The target is a type II toxin-antitoxin system RelE/ParE family toxin from Alteromonadaceae.

Target sequence: MSKYKIIFALEAKQDLIEIQNYIYEDSQSLAIADNFVLDLFQTLTGSLPSFPFKHPVYKRNIRKFVFPEHTHYCAYFKVDEVQSQIIVLAITNTSQYTRYRDL

Starting nanobody, numbered sequentially along the chain: EVQLVESGGGLVQAGGSLGLSCSASGLKDGGSSAGWYRQAPGKQREFVARIFGGDMKLYADTVKGRFTISRDNAKNTVYLQMNSLKPEDTAVYYCSSYDDRTGFYWGQGTLVTVSS

Co-folded model of the target and the binder:
Amino acid sequence: MSKYKIIFALEAKQDLIEIQNYIYEDSQSLAIADNFVLDLFQTLTGSLPSFPFKHPVYKRNIRKFVFPEHTHYCAYFKVDEVQSQIIVLAITNTSQYTRYRDL
Amino acid sequence: EVQLVESGGGLVQAGGSLGLSCSASGLKDGGSSAGWYRQAPGKQREFVARIFGGDMKLYADTVKGRFTISRDNAKNTVYLQMNSLKPEDTAVYYCSSYDDRTGFYWGQGTLVTVSS
Repeated sequence: MSKYKIIFALEAKQDLIEIQNYIYEDSQSLAIADNFVLDLFQTLTGSLPSFPFKHPVYKRNIRKFVFPEHTHYCAYFKVDEVQSQIIVLAITNTSQYTRYRDL
Repeated sequence: EVQLVESGGGLVQAGGSLGLSCSASGLKDGGSSAGWYRQAPGKQREFVARIFGGDMKLYADTVKGRFTISRDNAKNTVYLQMNSLKPEDTAVYYCSSYDDRTGFYWGQGTLVTVSS
């Protein structure tokens, strides 16, 4: 039973827009870009709430989720057990420099 | 057959407000993703706003804080409330819907003209 509500931080929402723009520039298709971002969203909301602690700790209280069907992308999130929330902090390419590297 | 119909476009003075709606037919629950794009004459169609999930909303930087997207799944209708309109917002506004079962769809567009 899932008891966690998933919340996207403002920065993670901006990451999704950047990914949408990148996929659009690469594919020249708004449909492909829209589908890609929707797939990332549905994967996170379907995967994280059930077993958030199975995903490895990246740093401190931040965990890393690698997208199974898009392994070049990952999400960073934390679990607020007091409020029963999962907070998605970033969504980025797994090989890129992240703003959380020096936490 | 999926059909998207926009309404609510028109002429409005700068600083004014306008509400757009997009009615969908042929989608069982309004699709998994719905959004608004716009196209000014001679320009590429650009992203304005998107809603998916319960209340996950994304906005282009140029409209953030002024526009609000919302959805009524019972009516299969997506709304775009536009406040503090600027002449730069003049465009044909298109709604879009995506569902992994049925694909990606556009409406025919509704013209919004913002006068100085």

All structures here were predicted, and the binding outcomes were computed from them rather than measured.

## Variant 1

Carrying S to N at position 32, S to G at 33 and R to F at 50, the binder was predicted to bind far more weakly than the starting design, our first reference. It could not be placed reliably. Both serines had contacted target L38, while S33 hydrogen-bonded to target D34 and R50 formed a salt bridge with it. Losing those partners plausibly left the carboxylate unsatisfied.

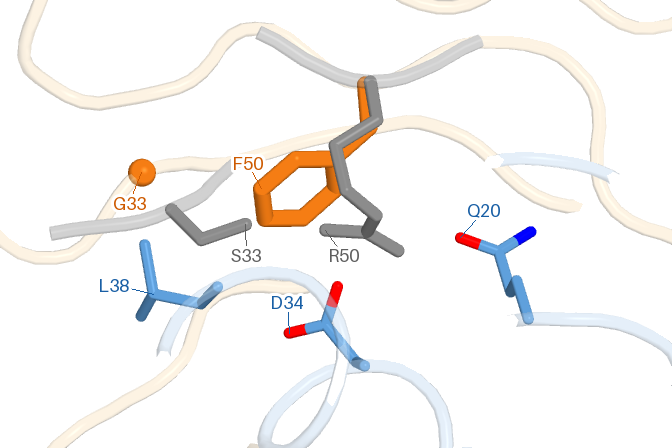
R50F and S33G overlaid on the reference pose near target D34 and L38, with old side chains gray, new ones orange and target residues blue. Here and below, any dashes link polar atoms that lie close in one sampled model; the text follows the consensus of the predictions, so the two can differ.

## Variant 2

Swapping S to N at position 33, F to Y at 52 and Y to D at 98 was expected to weaken binding greatly. No dependable complex emerged. In CDR3, Y98 had covered target L38 and hydrogen-bonded to N35; an aspartate there might be repelled by target D34, though no swap was isolated.

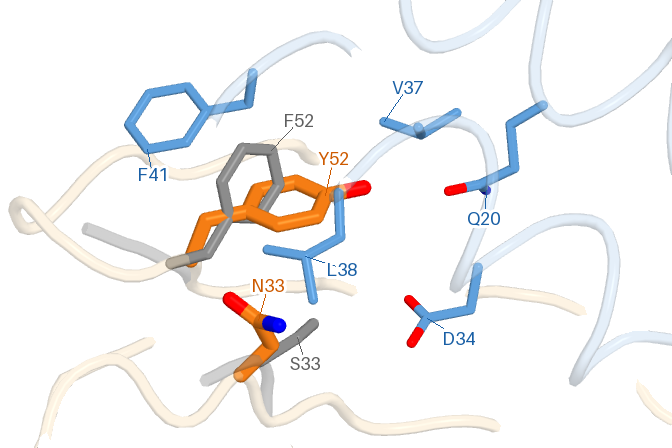
F52Y and S33N overlaid near target D34, V37, L38 and F41.

## Variant 3

The variant with F to Y at position 52 and L to D at 58 lost much of its predicted affinity. Its pose was uncertain. In CDR2, L58 had rested against target K13 and I17, and burying a charge beside that isoleucine would probably be costly.

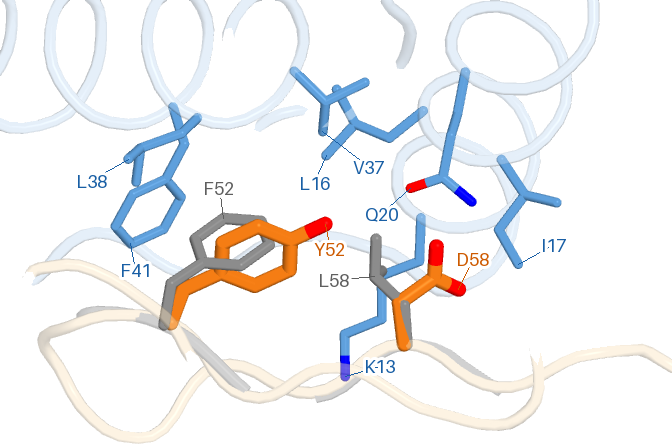
F52Y and L58D overlaid near target K13, I17 and F41.

## Variant 4

Next came S to Y at position 33 and Y to S at 98; predicted affinity was about maintained. Y33 still touched target L38 but lost the bond to D34, which framework Y37 picked up. S98 kept the hydrogen bond to target N35 while giving up its packing. Gains and losses apparently balanced, and the reference stayed.

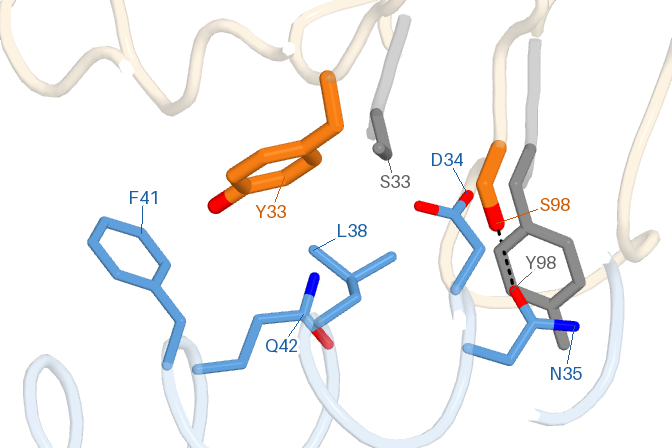
S33Y and Y98S beside target D34, N35 and L38.

## Variant 5

Carrying F to N at position 52 and M to G at 56, the binder had a far weaker modelled interaction, with no settled pose. F52 had lain against target V37, L38 and F41, and M56 against F8, K13 and F41. Together the swaps probably uncovered much of this hydrophobic patch.

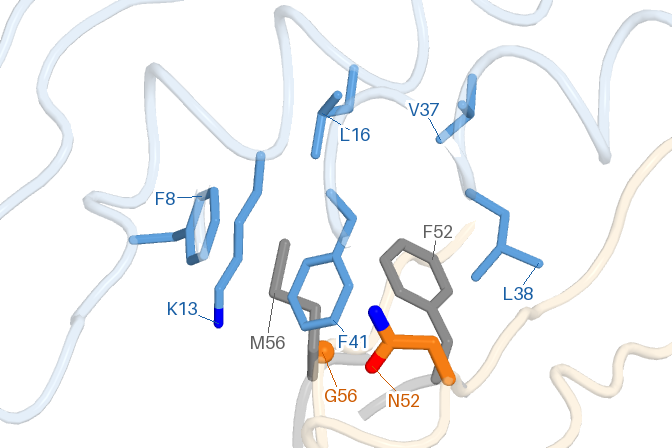
F52N and M56G overlaid near target F8, K13, V37 and F41.

## Variant 6

Swapping F to H at both positions 52 and 104 was expected to weaken binding sharply. The docking became unreliable. F104, in CDR3, had leaned on target A31 and D34. Histidine keeps a ring but is smaller and more polar, which may particularly ill suit the greasy surface facing position 52.

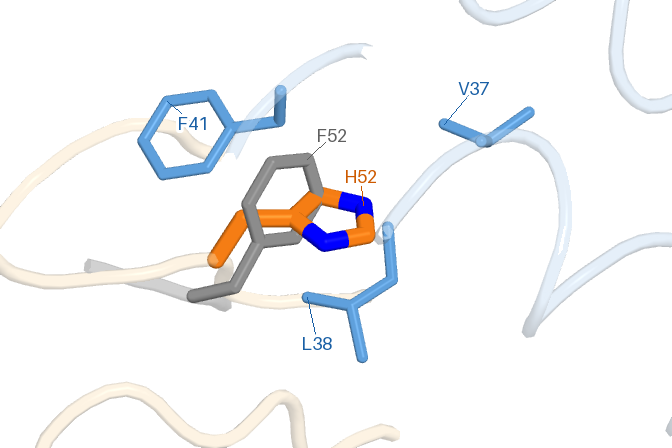
F52H beside target V37, L38 and F41.

## Variant 7

The variant with F to L at position 52 and Y to W at 98 roughly kept the reference's predicted affinity, and was not adopted. L52 held only target F41, while W98 preserved the tyrosine's contacts with N35 and L38. Binder Y37 again bonded to target D34, perhaps offsetting leucine's shorter reach.

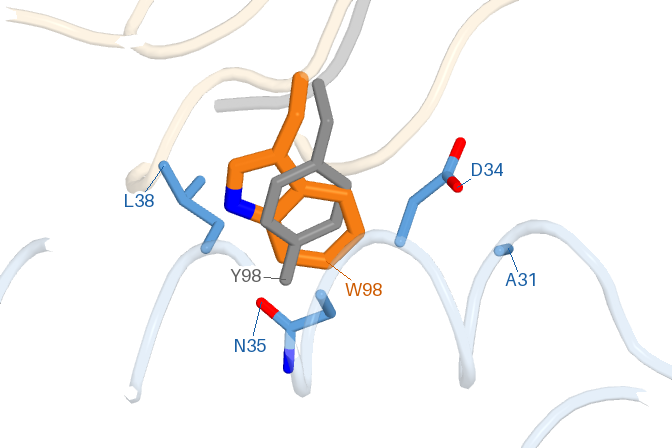
Y98W beside target N35 and L38.

## Variant 8

With D to T at position 99 and F to R at 104, predicted affinity improved, giving a new reference. R104 kept the contact with target A31 and added a salt bridge to D34 and a hydrogen bond to N35, while binder Y98 lost its own bond to N35. Neither residue at 99 steadily touched the target, so arginine is the likelier contributor, though the swaps were not separated.

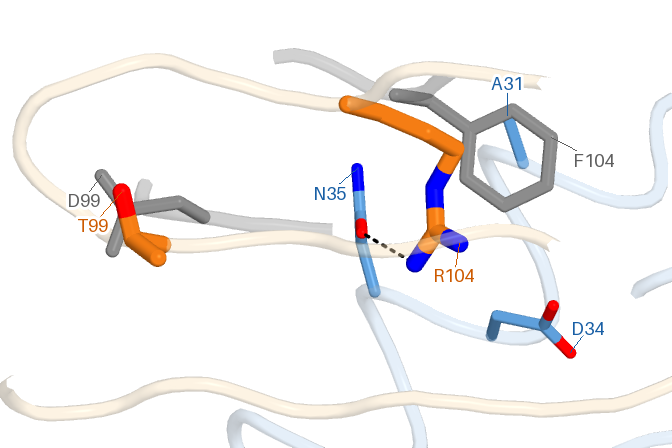
F104R and D99T with target A31, D34 and N35.

## Variant 9

Carrying F to Y at position 52, K to T at 57 and R to Y at 104, the binder formed a stronger predicted interaction and became the reference. Y104 traded the salt bridge for ring packing against target A31 and D34 and a hydrogen bond to D34. Y52 reached target V37 again, as well as L38 and F41, and binder L58 gained target L16. Position 57 only grazed target K13, but removing a like charge may have helped. Tyrosine at 52 was thus tolerable, casting suspicion on its companions in variants 2 and 3.

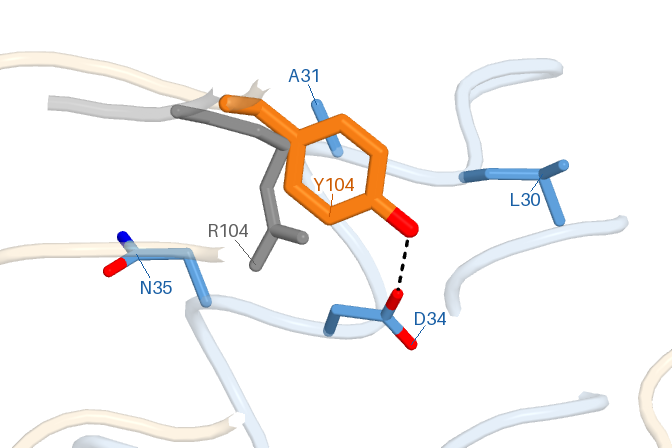
R104Y beside target A31, D34 and N35.

## Variant 10

Swapping S to M at position 32 and Y to T at 52 was expected to weaken binding greatly. No credible pose remained. S32, in CDR1, had been marginal, whereas threonine is probably too short to cover target V37, L38 and F41.

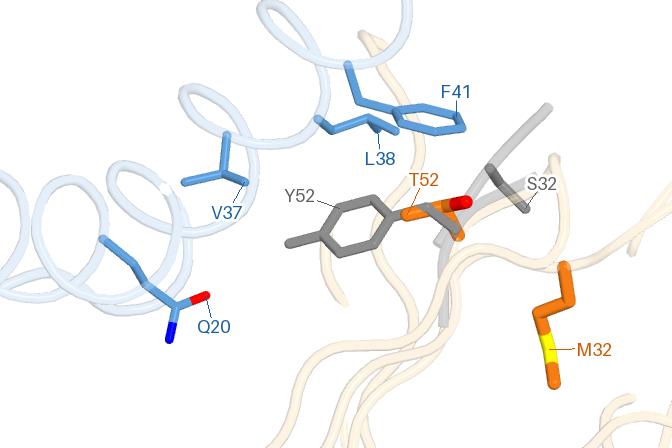
Y52T and S32M overlaid near target V37, L38 and F41.

## Variant 11

The variant with S to T at position 32, R to F at 50 and Y to W at 52 lost much predicted affinity. Its placement was uncertain. As in variant 1, the salt bridge from R50 to target D34 was removed, so the bulkier tryptophan cannot be blamed by itself.

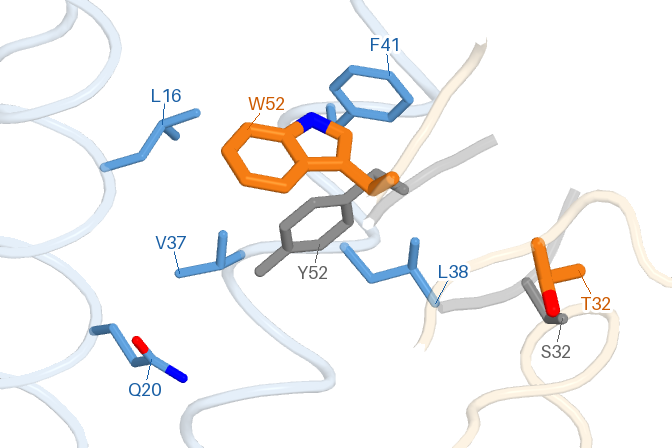
Y52W and S32T near target V37, L38 and F41.

## Variant 12

Next were S to G at position 33 and Y to S at 59; predicted affinity worsened. Before and after, these positions only brushed target L38 and I17, respectively. Binder L58 lost target L16, while Y98 and Y104 gained contacts, so the contacts offer no clear explanation.

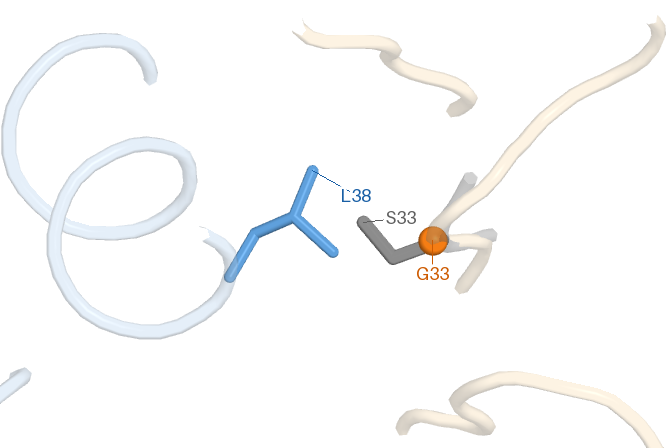
S33G beside target L38.

## Variant 13

Carrying G to N at position 31, Y to V at 59 and D to P at 100, the binder was modelled as binding far more weakly, without a trustworthy pose. None of these positions had gripped the target. Altered loop conformations are one possible cause.

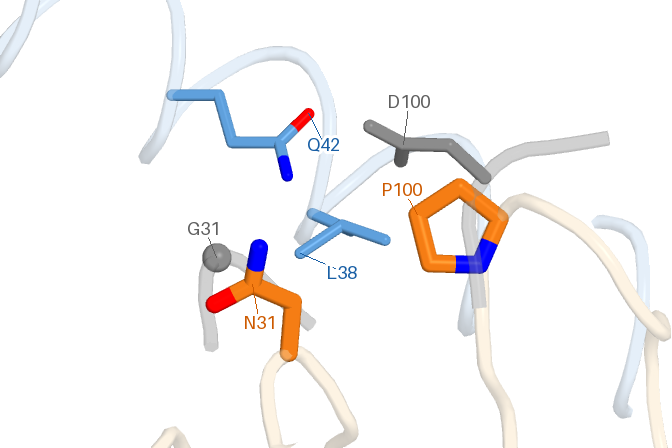
D100P and G31N near target L38 and Q42.

## Variant 14

Swapping G to F at position 31 and Y to K at 104 was expected to weaken binding. Position 31 still made no lasting contact. K104 formed a salt bridge with target D34 but lost the packing against A31, which phenylalanine, arginine and tyrosine had all provided. Charge alone seemed insufficient here.

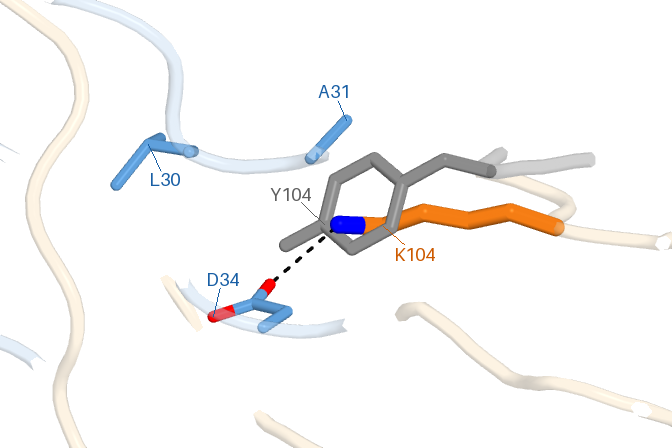
Y104K beside target A31 and D34.

## Variant 15

The variant with G to Y at position 31 and L to G at 58 suffered a large predicted loss of affinity. It found no reliable pose. Glycine offers nothing to replace leucine against target K13, L16 and I17, which, like variant 3, suggests a need for hydrophobic bulk there.

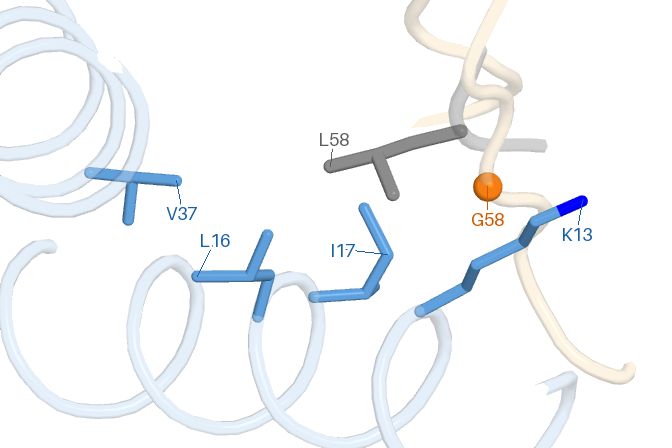
L58G beside target K13, L16 and I17.

## Variant 16

With Y to R at position 52, G to K at 53 and Y to K at 98, predicted affinity worsened sharply. The complex was poorly defined. All three positions had bordered target L38 or F41, nonpolar side chains unlikely to welcome charged neighbours.

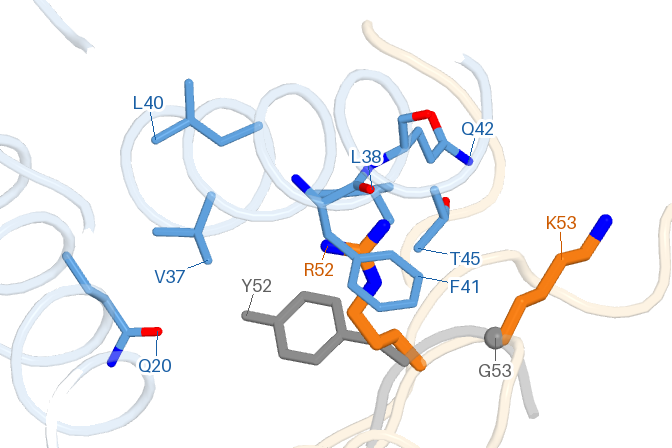
Y52R and G53K overlaid near target V37, L38 and F41.

## Variant 17

Carrying S to P at position 32 and Y to L at 98, the binder was predicted to bind more strongly and became the reference. P32 settled against target L38, which serine had only skimmed. L98 kept target N35 and L38 and added D34. Closer nonpolar packing, perhaps with a stiffer CDR1, could explain the gain.

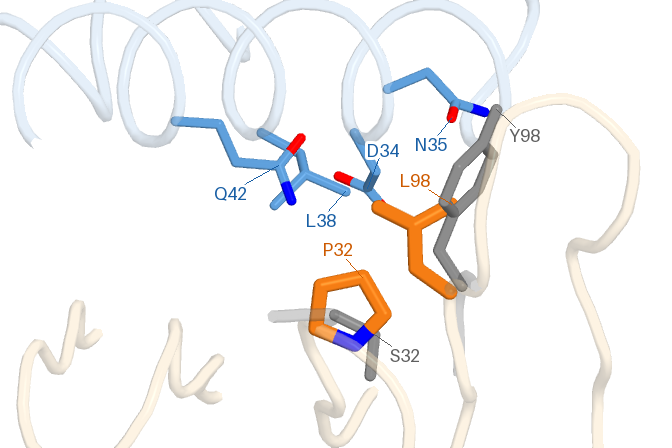
Y98L and S32P beside target D34, N35 and L38.

## Variant 18

Swapping G to D at position 53 and D to W at 100 was expected to weaken binding greatly. No pose could be trusted. The old residues had lightly touched target F41 and N35, respectively, so larger side chains may have crowded the rim or distorted their loops.

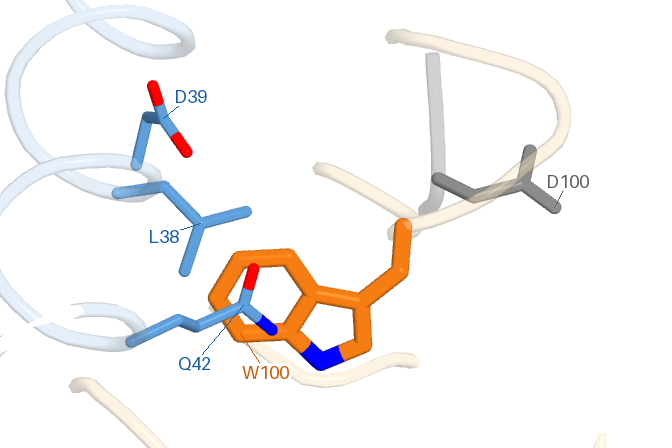
D100W overlaid near target L38, D39 and Q42.

## What this target wants

The best design was variant 17, with a confidently modelled interface and predicted binding far better than the start. It carried P32, Y52, T57, L98, T99 and Y104.

Final sequence: EVQLVESGGGLVQAGGSLGLSCSASGLKDGGPSAGWYRQAPGKQREFVARIYGGDMTLYADTVKGRFTISRDNAKNTVYLQMNSLKPEDTAVYYCSSLTDRTGYYWGQGTLVTVSS

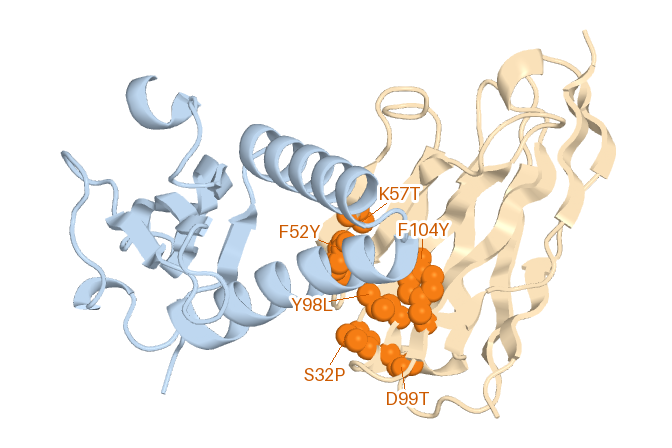
The final complex, with target pale blue, binder pale orange and side chains that differ from the start as orange spheres.

The predictions favor hydrophobic cover for the target's largely helical face. Binder position 52 suited tyrosine or phenylalanine against target V37, L38 and F41, with leucine tolerated. M56 covered target F8 and F41, L58 met K13, L16 and I17, and framework Y37 and W106 rested on L30. Proline at 32 and leucine at 98 together closed around target L38, although 98 also accepted serine and tryptophan.

Target D34 was the polar centre, engaged by a salt bridge from binder R50 and hydrogen bonds from Y37 and Y104. Position 104 fared best when it both bonded to D34 and covered A31. At the edges, binder D55 paired with target K5, and R101 with target D39, though neither pair was tested.

The predictions disfavor small polar or charged residues at 52, stripping the hydrophobic side chains from 56 or 58, and replacing R50 with phenylalanine. Variants altering G31, G53 or D100 also fared poorly. Because every variant combined swaps, these preferences remain inferences.